Reshaping a minibinder against a Methanobrevibacter TPR protein

The surface covered by the binder ran across several helices of a TPR repeat-containing protein from Methanobrevibacter. It had a nonpolar center, rich in methionine and aromatic side chains, and a polar, partly charged rim. A 63-residue minibinder lay against it with two helices. All structures and binding effects described here were predicted by a model, and experiments might show something different.

Target sequence: MQFDELMEKGDQARKDRNYEEALDWYQKALKEDKRRSEAWNMKASTLGLLGRPDEAIEAFDKSLELDFNNEQTWFLKGMTLFAVDRFNEADSCFDKAVNSDPHNPVYWKYKGMVLSQLGHNHDALECLDNALELNPDDEAILVFRHTVVEAIEKEDN

Starting binder sequence: MTKEEQSMLINVIDELFSKAVRKARRRRSDDDDDDDLAEKIISEFKPGLKFVQQFLWVLLNSS

Computed backbone of the complex, before any changes:
Amino acid sequence: MQFDELMEKGDQARKDRNYEEALDWYQKALKEDKRRSEAWNMKASTLGLLGRPDEAIEAFDKSLELDFNNEQTWFLKGMTLFAVDRFNEADSCFDKAVNSDPHNPVYWKYKGMVLSQLGHNHDALECLDNALELNPDDEAILVFRHTVVEAIEKEDN
Amino acid sequence: MTKEEQSMLINVIDELFSKAVRKARRRRSDDDDDDDLAEKIISEFKPGLKFVQQFLWVLLNSS
Repeated sequence: MQFDELMEKGDQARKDRNYEEALDWYQKALKEDKRRSEAWNMKASTLGLLGRPDEAIEAFDKSLELDFNNEQTWFLKGMTLFAVDRFNEADSCFDKAVNSDPHNPVYWKYKGMVLSQLGHNHDALECLDNALELNPDDEAILVFRHTVVEAIEKEDN
Repeated sequence: MTKEEQSMLINVIDELFSKAVRKARRRRSDDDDDDDLAEKIISEFKPGLKFVQQFLWVLLNSS
């Protein structure tokens, strides 16, 4: 069975919420062509749905070996790491996303969020201000930024 | 996953965060003895991340 057909079967199984079956199809597709970063991303996302985040992170790493400059994949790996409280690694991934596309306010927003979780409040504020410069109307950034300002004020007296 | 599909997934994640902020903010008042709105936002946001793949289901059924 050809790579594209195996991927289509995985996608259909996923649409049907048969995530273990989808994973099996994606793994068969990777057996046919392990050099396709999109298949590693589908495997990673499906593993995330199955509650297997460490395996998802490994699959994201394989995708990034093939397509290192994919800022969206860096972001998704970062969010997976954040979900399991691996904040320093998440920050590194968000840094890669921001460096690859510094004009996307979303990447700055979540880098700021994870820096806040790390207690790096001045760095978090800088990231959130970059996000606001790019998207001044985002109320969620404004609200979260206020929490960072309050944290700085408690640190500084 | 195509770049377009990844972009849609990122937008779903961002909408989840916006919802978490709004929900955490509605619970807060001047008389509330809970001082950490950031912690409330994160506690509302993280559970949604475990189900973020619902975006792919919506994408496949909408497009």

Each round applied one or more substitutions to the best design so far and was compared with it.

The first round tried K46->E in the binder's second helix, where the lysine rested against target F82 and formed a salt bridge with target D85. Predicted binding was greatly reduced, and no reliable pose emerged. A glutamate facing D85 would probably turn attraction into repulsion. The starting design was kept.

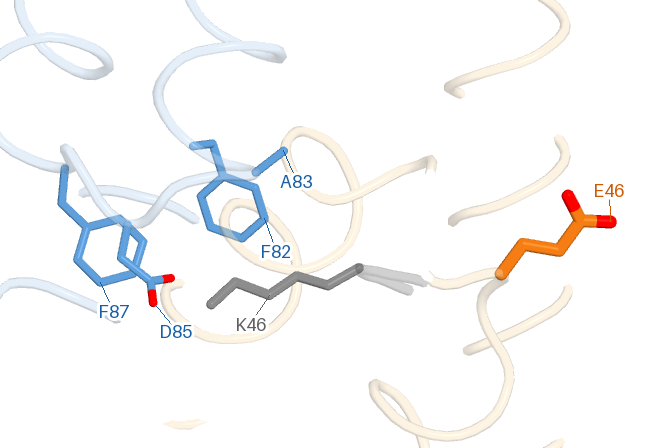
K46->E overlaid on the starting pose near target F82 and D85, with the old side chain gray, the new one orange and target residues blue. Each close-up shows one of several predicted models, with close polar atoms joined by dashes; the text follows the consensus of the predictions, so the two can differ.

Round two made Q53->H farther along that helix, replacing a glutamine that only grazed target L49. This improved predicted binding. The histidine lay against target S45 and L49 and hydrogen-bonded to S45, while binder S7 gained a hydrogen bond to target Q72. A flat ring with polar nitrogens seems to suit a spot where a leucine adjoins a hydroxyl group. The H53 variant became the best design so far.

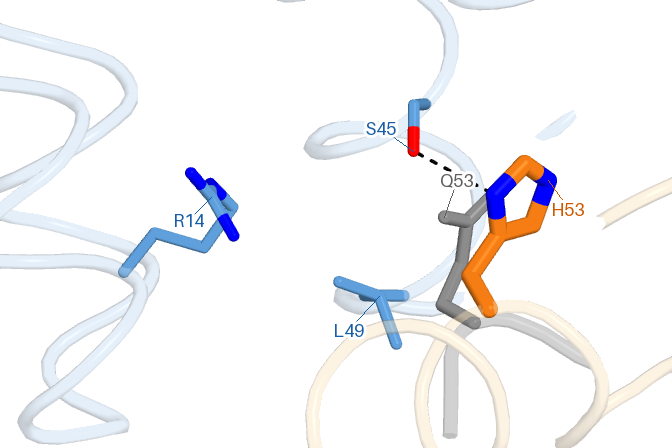
Q53->H beside target R14, S45 and L49.

Round three combined L9->V, D14->N and A38->L. Binder L9 touched target L76, and binder A38 touched target T147. Binder D14 formed a salt bridge with target K109 and a hydrogen bond with target Y110, though it also lay near the like charge of target D138. Predicted binding was sharply reduced, with no dependable pose. A shorter side chain, a lost charge or crowding against T147 could each have contributed.

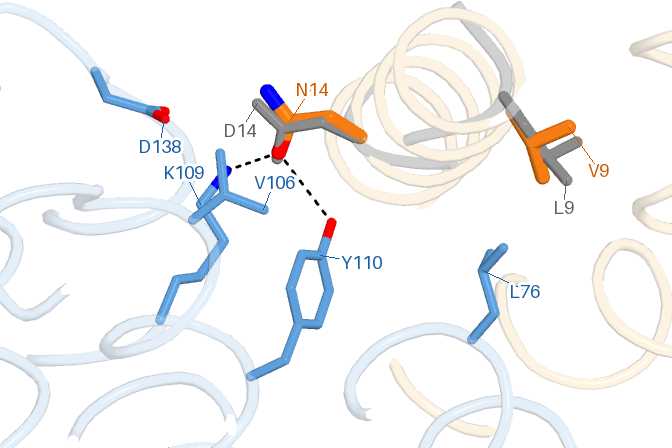
D14->N and L9->V with target L76, K109, Y110 and D138.

Next came I10->L, I42->V and V58->M. Binder I10 sat against target Q72 and F75, binder I42 against target F82, M113 and Q117, and binder V58 had no stable contact. The set strongly reduced predicted binding and left the pose uncertain. Both isoleucine substitutions kept the nonpolar character but altered the shape, so close fit may matter here, although neither was tested alone.

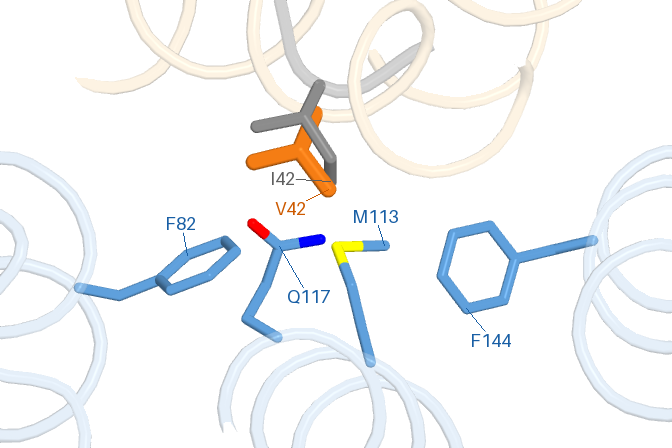
I42->V among target F82, M113, Q117 and F144.

Round five tested S18->D in the first helix, where the serine just brushed target A140. Predicted binding was essentially unchanged. The aspartate formed a salt bridge with target K109 but also came close to target D138. Elsewhere, binder H53 lost its hydrogen bond to target S45, and binder Q54 lost contact with target L49. These gains and costs may have cancelled, and the substitution was not kept.

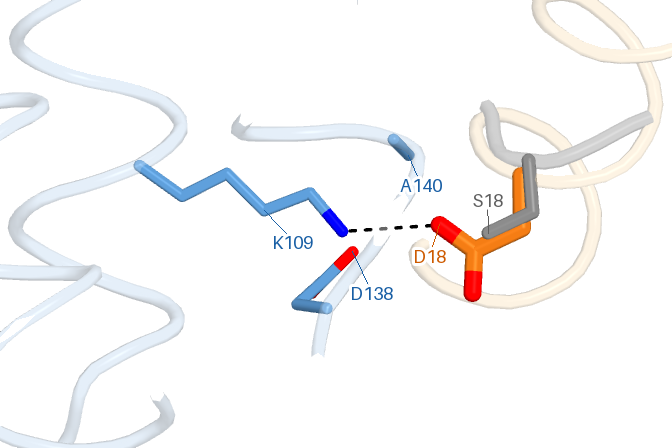
S18->D near target K109, D138 and A140.

Round six brought together R28->M, F45->S and V58->R. Neither binder R28, in the loop, nor binder V58 touched the target consistently, whereas binder F45 nestled among target M79, F82, Y110 and M113. Predicted binding was much reduced, and the binder could not be placed with confidence. Exchanging a central ring for a small polar group is the likeliest cause, but the other substitutions may have shared in it.

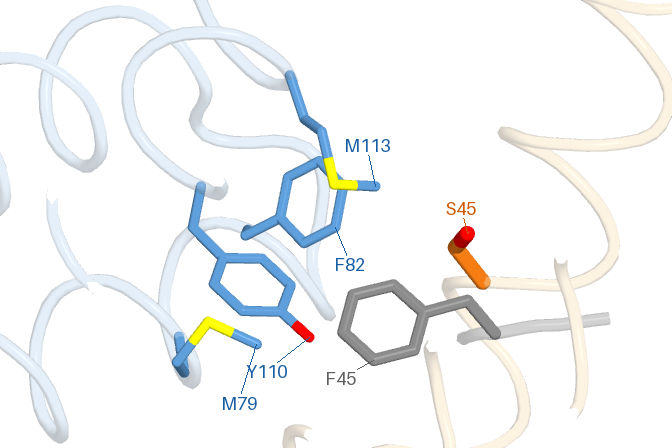
F45->S among target M79, F82, Y110 and M113.

In round seven, F17->I replaced a first-helix ring that contacted target K109, Y110, M113, A140 and F144. The result was a large reduction in predicted binding. The isoleucine reached only Y110, and the pose shifted. New contacts appeared, including a salt bridge from binder E5 to target R14, but binder I13 left target M79 and binder L37 left target T147. A shorter, branched side chain apparently could not span the space the ring had filled.

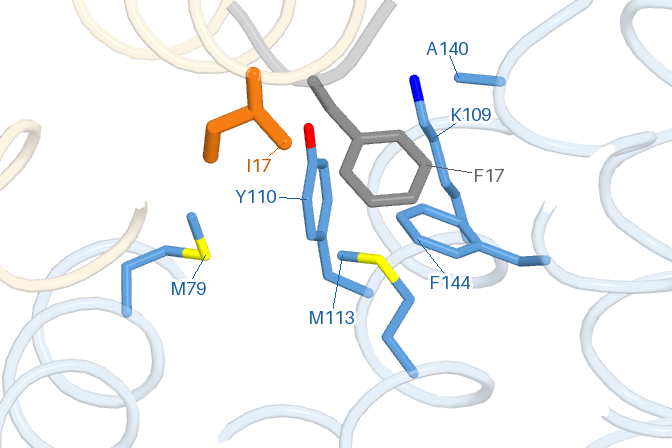
F17->I with target K109, Y110, M113, A140 and F144.

Round eight introduced Q6->D, V21->W and N61->H. Binder Q6 hydrogen-bonded to target T73 and lay along Q72 and L76, binder V21 met target A140 and V143, and binder N61 touched target K15. Together they greatly reduced predicted binding, and no credible pose remained. Aspartate may have been too short to replace glutamine, or tryptophan too bulky for the valine's place.

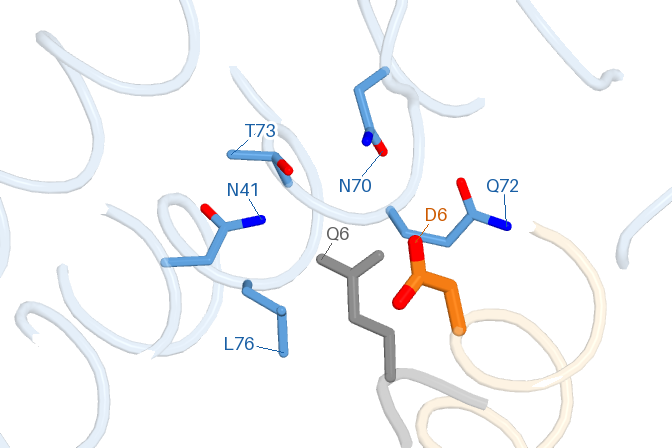
Q6->D near target N70, Q72, T73 and L76.

Round nine made the single substitution I13->D, at a first-helix position that pressed on target F75 and M79. Predicted binding was severely reduced, without a trustworthy pose. Burying a carboxylate against such nonpolar side chains would strip it of water and offer little in return, which probably explains the loss.

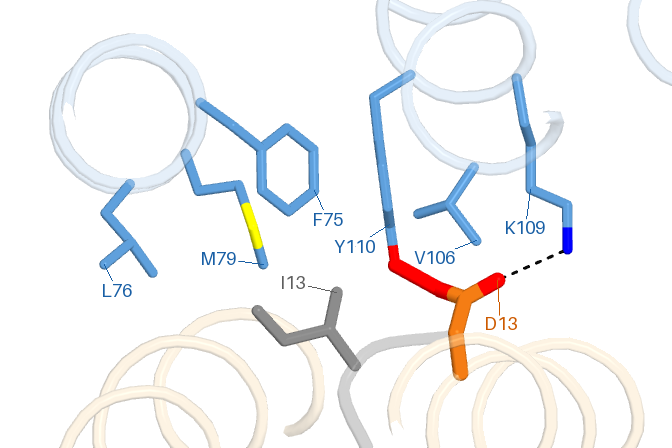
I13->D among target F75, L76, M79 and Y110.

Round ten tried Q6->K, D35->N and I42->V. Binder Q6 met target Q72, T73 and L76, binder D35 in the loop formed a salt bridge with target K154 in this comparison, and binder I42 touched target F82, M113 and Q117. Predicted binding was reduced by a wide margin. The new lysine preserved the glutamine's contacts and also hydrogen-bonded to target N70. The asparagine touched K154 without a salt bridge, and the valine retained only Q117. Binder D14 also stopped packing against target Y110, and binder N61 left target K15. Thinner nonpolar contact at binder position 42 is a plausible cause, though it was not isolated.

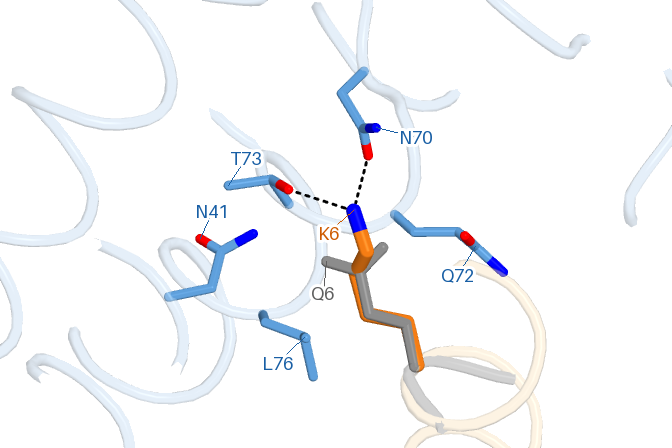
Q6->K near target N70, Q72, T73 and L76.

The substitutions in round eleven were I13->L, R25->H and N61->E. Binder I13 lay on target F75 and M79, binder R25 paired with target E139 and leaned on V143, and binder N61 touched target K15. Predicted binding was heavily reduced and the pose was unresolved. Histidine, shorter and mostly neutral, would be unlikely to maintain the salt bridge, and leucine might have fitted less well than isoleucine.

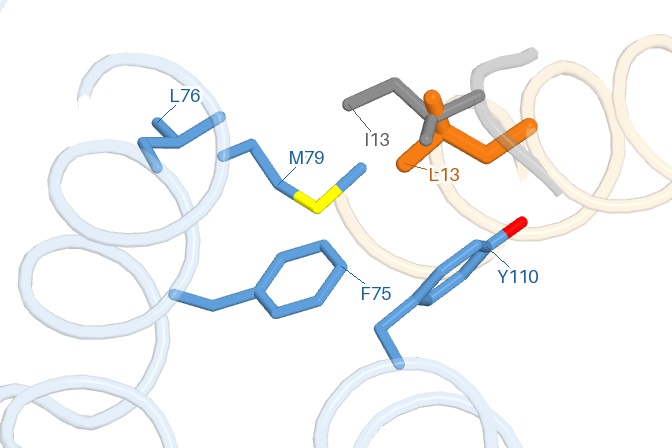
I13->L with target F75, L76, M79 and Y110.

Round twelve added just a hydroxyl group, through F45->Y, to the binder ring surrounded by target M79, F82, Y110 and M113. This greatly reduced predicted binding, leaving no reliable pose. The pocket probably lacked room or a hydrogen-bond partner for the hydroxyl. A preference for a snug, nonpolar ring would also fit the earlier result with serine.

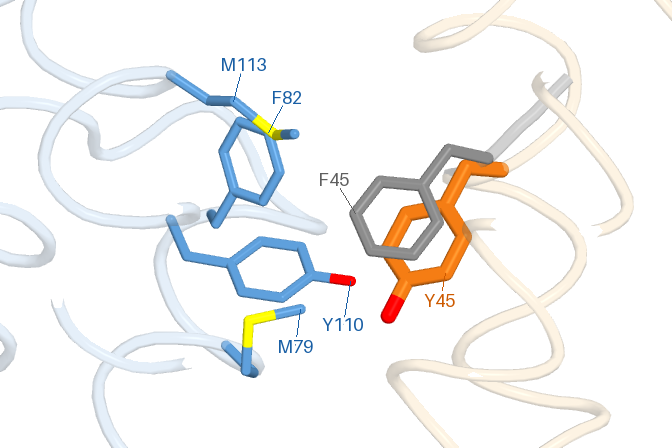
F45->Y among target M79, F82, Y110 and M113.

Round thirteen combined S18->D, A38->G and W57->F. Binder S18 grazed target A140, binder A38 rested on target T147, and binder W57 lay against target R14. Predicted binding was improved. The aspartate again paired with target K109 while sitting near D138, the glycine only skimmed target F144 and T147, and the phenylalanine touched both R14 and K15 of the target. Binder I42 now reached target F144, and binder H53 gained a hydrogen bond involving the backbone with target R14.

Since S18->D alone had made no clear difference, the gain probably needed at least one of the other substitutions, whose smaller side chains may have let the second helix settle closer. All three were carried forward with H53 as the best design so far.

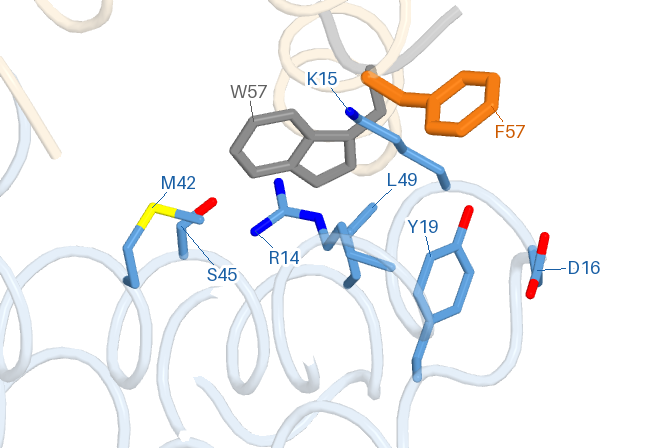
W57->F beside target R14, K15, Y19 and M42.

In round fourteen, L9->S replaced the first-helix leucine that touched target L76. Predicted binding was strongly reduced, and no convincing pose was found. Serine would give up the contact between the leucines and might also weaken the helix. A need for a sizeable nonpolar side chain would be consistent with the earlier valine variant too.

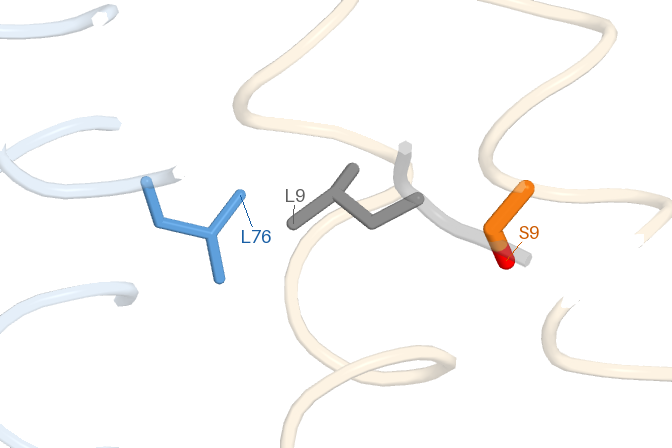
L9->S opposite target L76.

Round fifteen made M1->E, Q6->M and I13->K. Binder M1 lay on target N41 and M42, with a backbone hydrogen bond to target E38. Binder Q6 hydrogen-bonded to target T73 beside Q72 and L76, and binder I13 met target F75 and M79. A large reduction in predicted binding followed, with the pose in doubt. Lysine put a charge where aspartate had already fared poorly, but losing the glutamine's hydrogen bond or placing an acid near E38 could also have mattered.

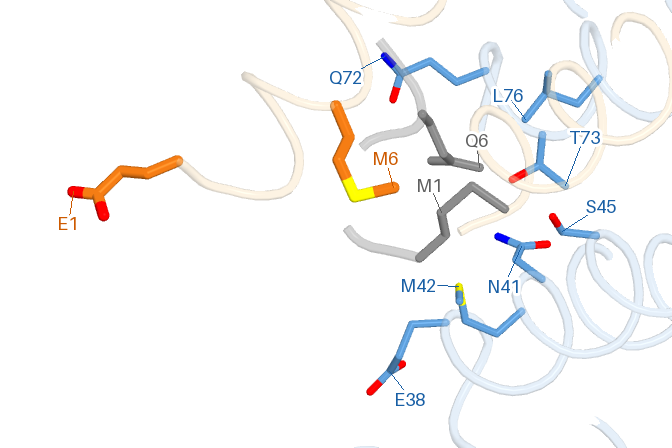
Q6->M and M1->E overlaid on the earlier pose, near target E38, M42, Q72 and T73.

Round sixteen tested D35->V in the binder's loop, where the aspartate by then had no consistent target contact. Predicted binding stayed about the same. The valine made no lasting contact either, which suggests that the position contributed little in this design. The substitution was not kept.

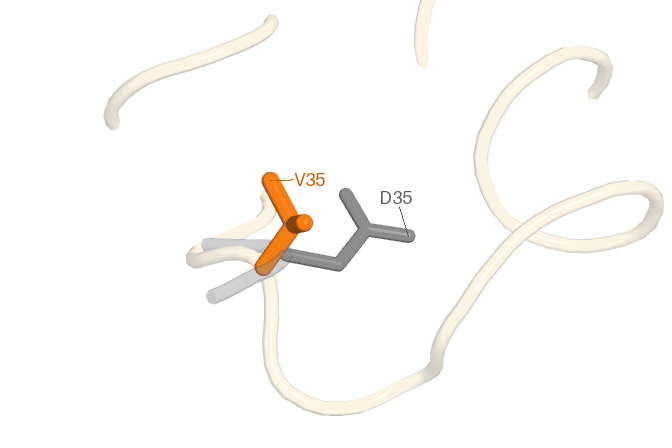
D35->V, with no target residue close enough to be drawn.

The best design overall was that of round thirteen, carrying S18->D, A38->G, Q53->H and W57->F. Its predicted binding was greatly improved over the start, and its interface was modelled with confidence.

Final binder sequence: MTKEEQSMLINVIDELFDKAVRKARRRRSDDDDDDDLGEKIISEFKPGLKFVHQFLFVLLNSS

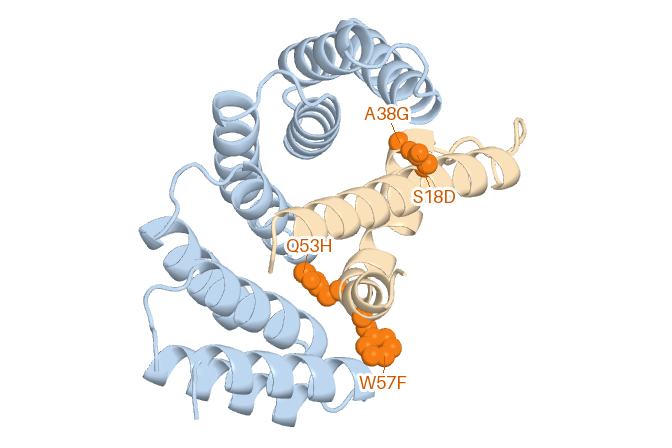
The final complex, with the target pale blue, the binder pale orange and the side chains that differ from the start as orange spheres.

Overall, the predictions favored a closely fitted nonpolar core. Binder F17 and F45 supplied phenyl rings against target Y110 and M113, while binder L9 and I13 covered target L76, F75 and M79. Single substitutions argued against a smaller branched residue at binder position 17, a hydroxyl on the ring at 45, a small polar residue at 9 and an acid at 13. Binder I10 and I42 also looked worth keeping, though they were changed only in combinations.

At the rim, the predictions favored a positive charge at binder position 46, facing target D85, and disfavored a negative one. The salt bridges from binder D14 to target K109 and from binder R25 to target E139 persisted, as did the hydrogen bond from binder Q6 to target T73, but none was tested alone. The room for improvement lay at the edges, with histidine at binder position 53 against target S45 and L49, and with binder D18, G38 and F57 taken as a set.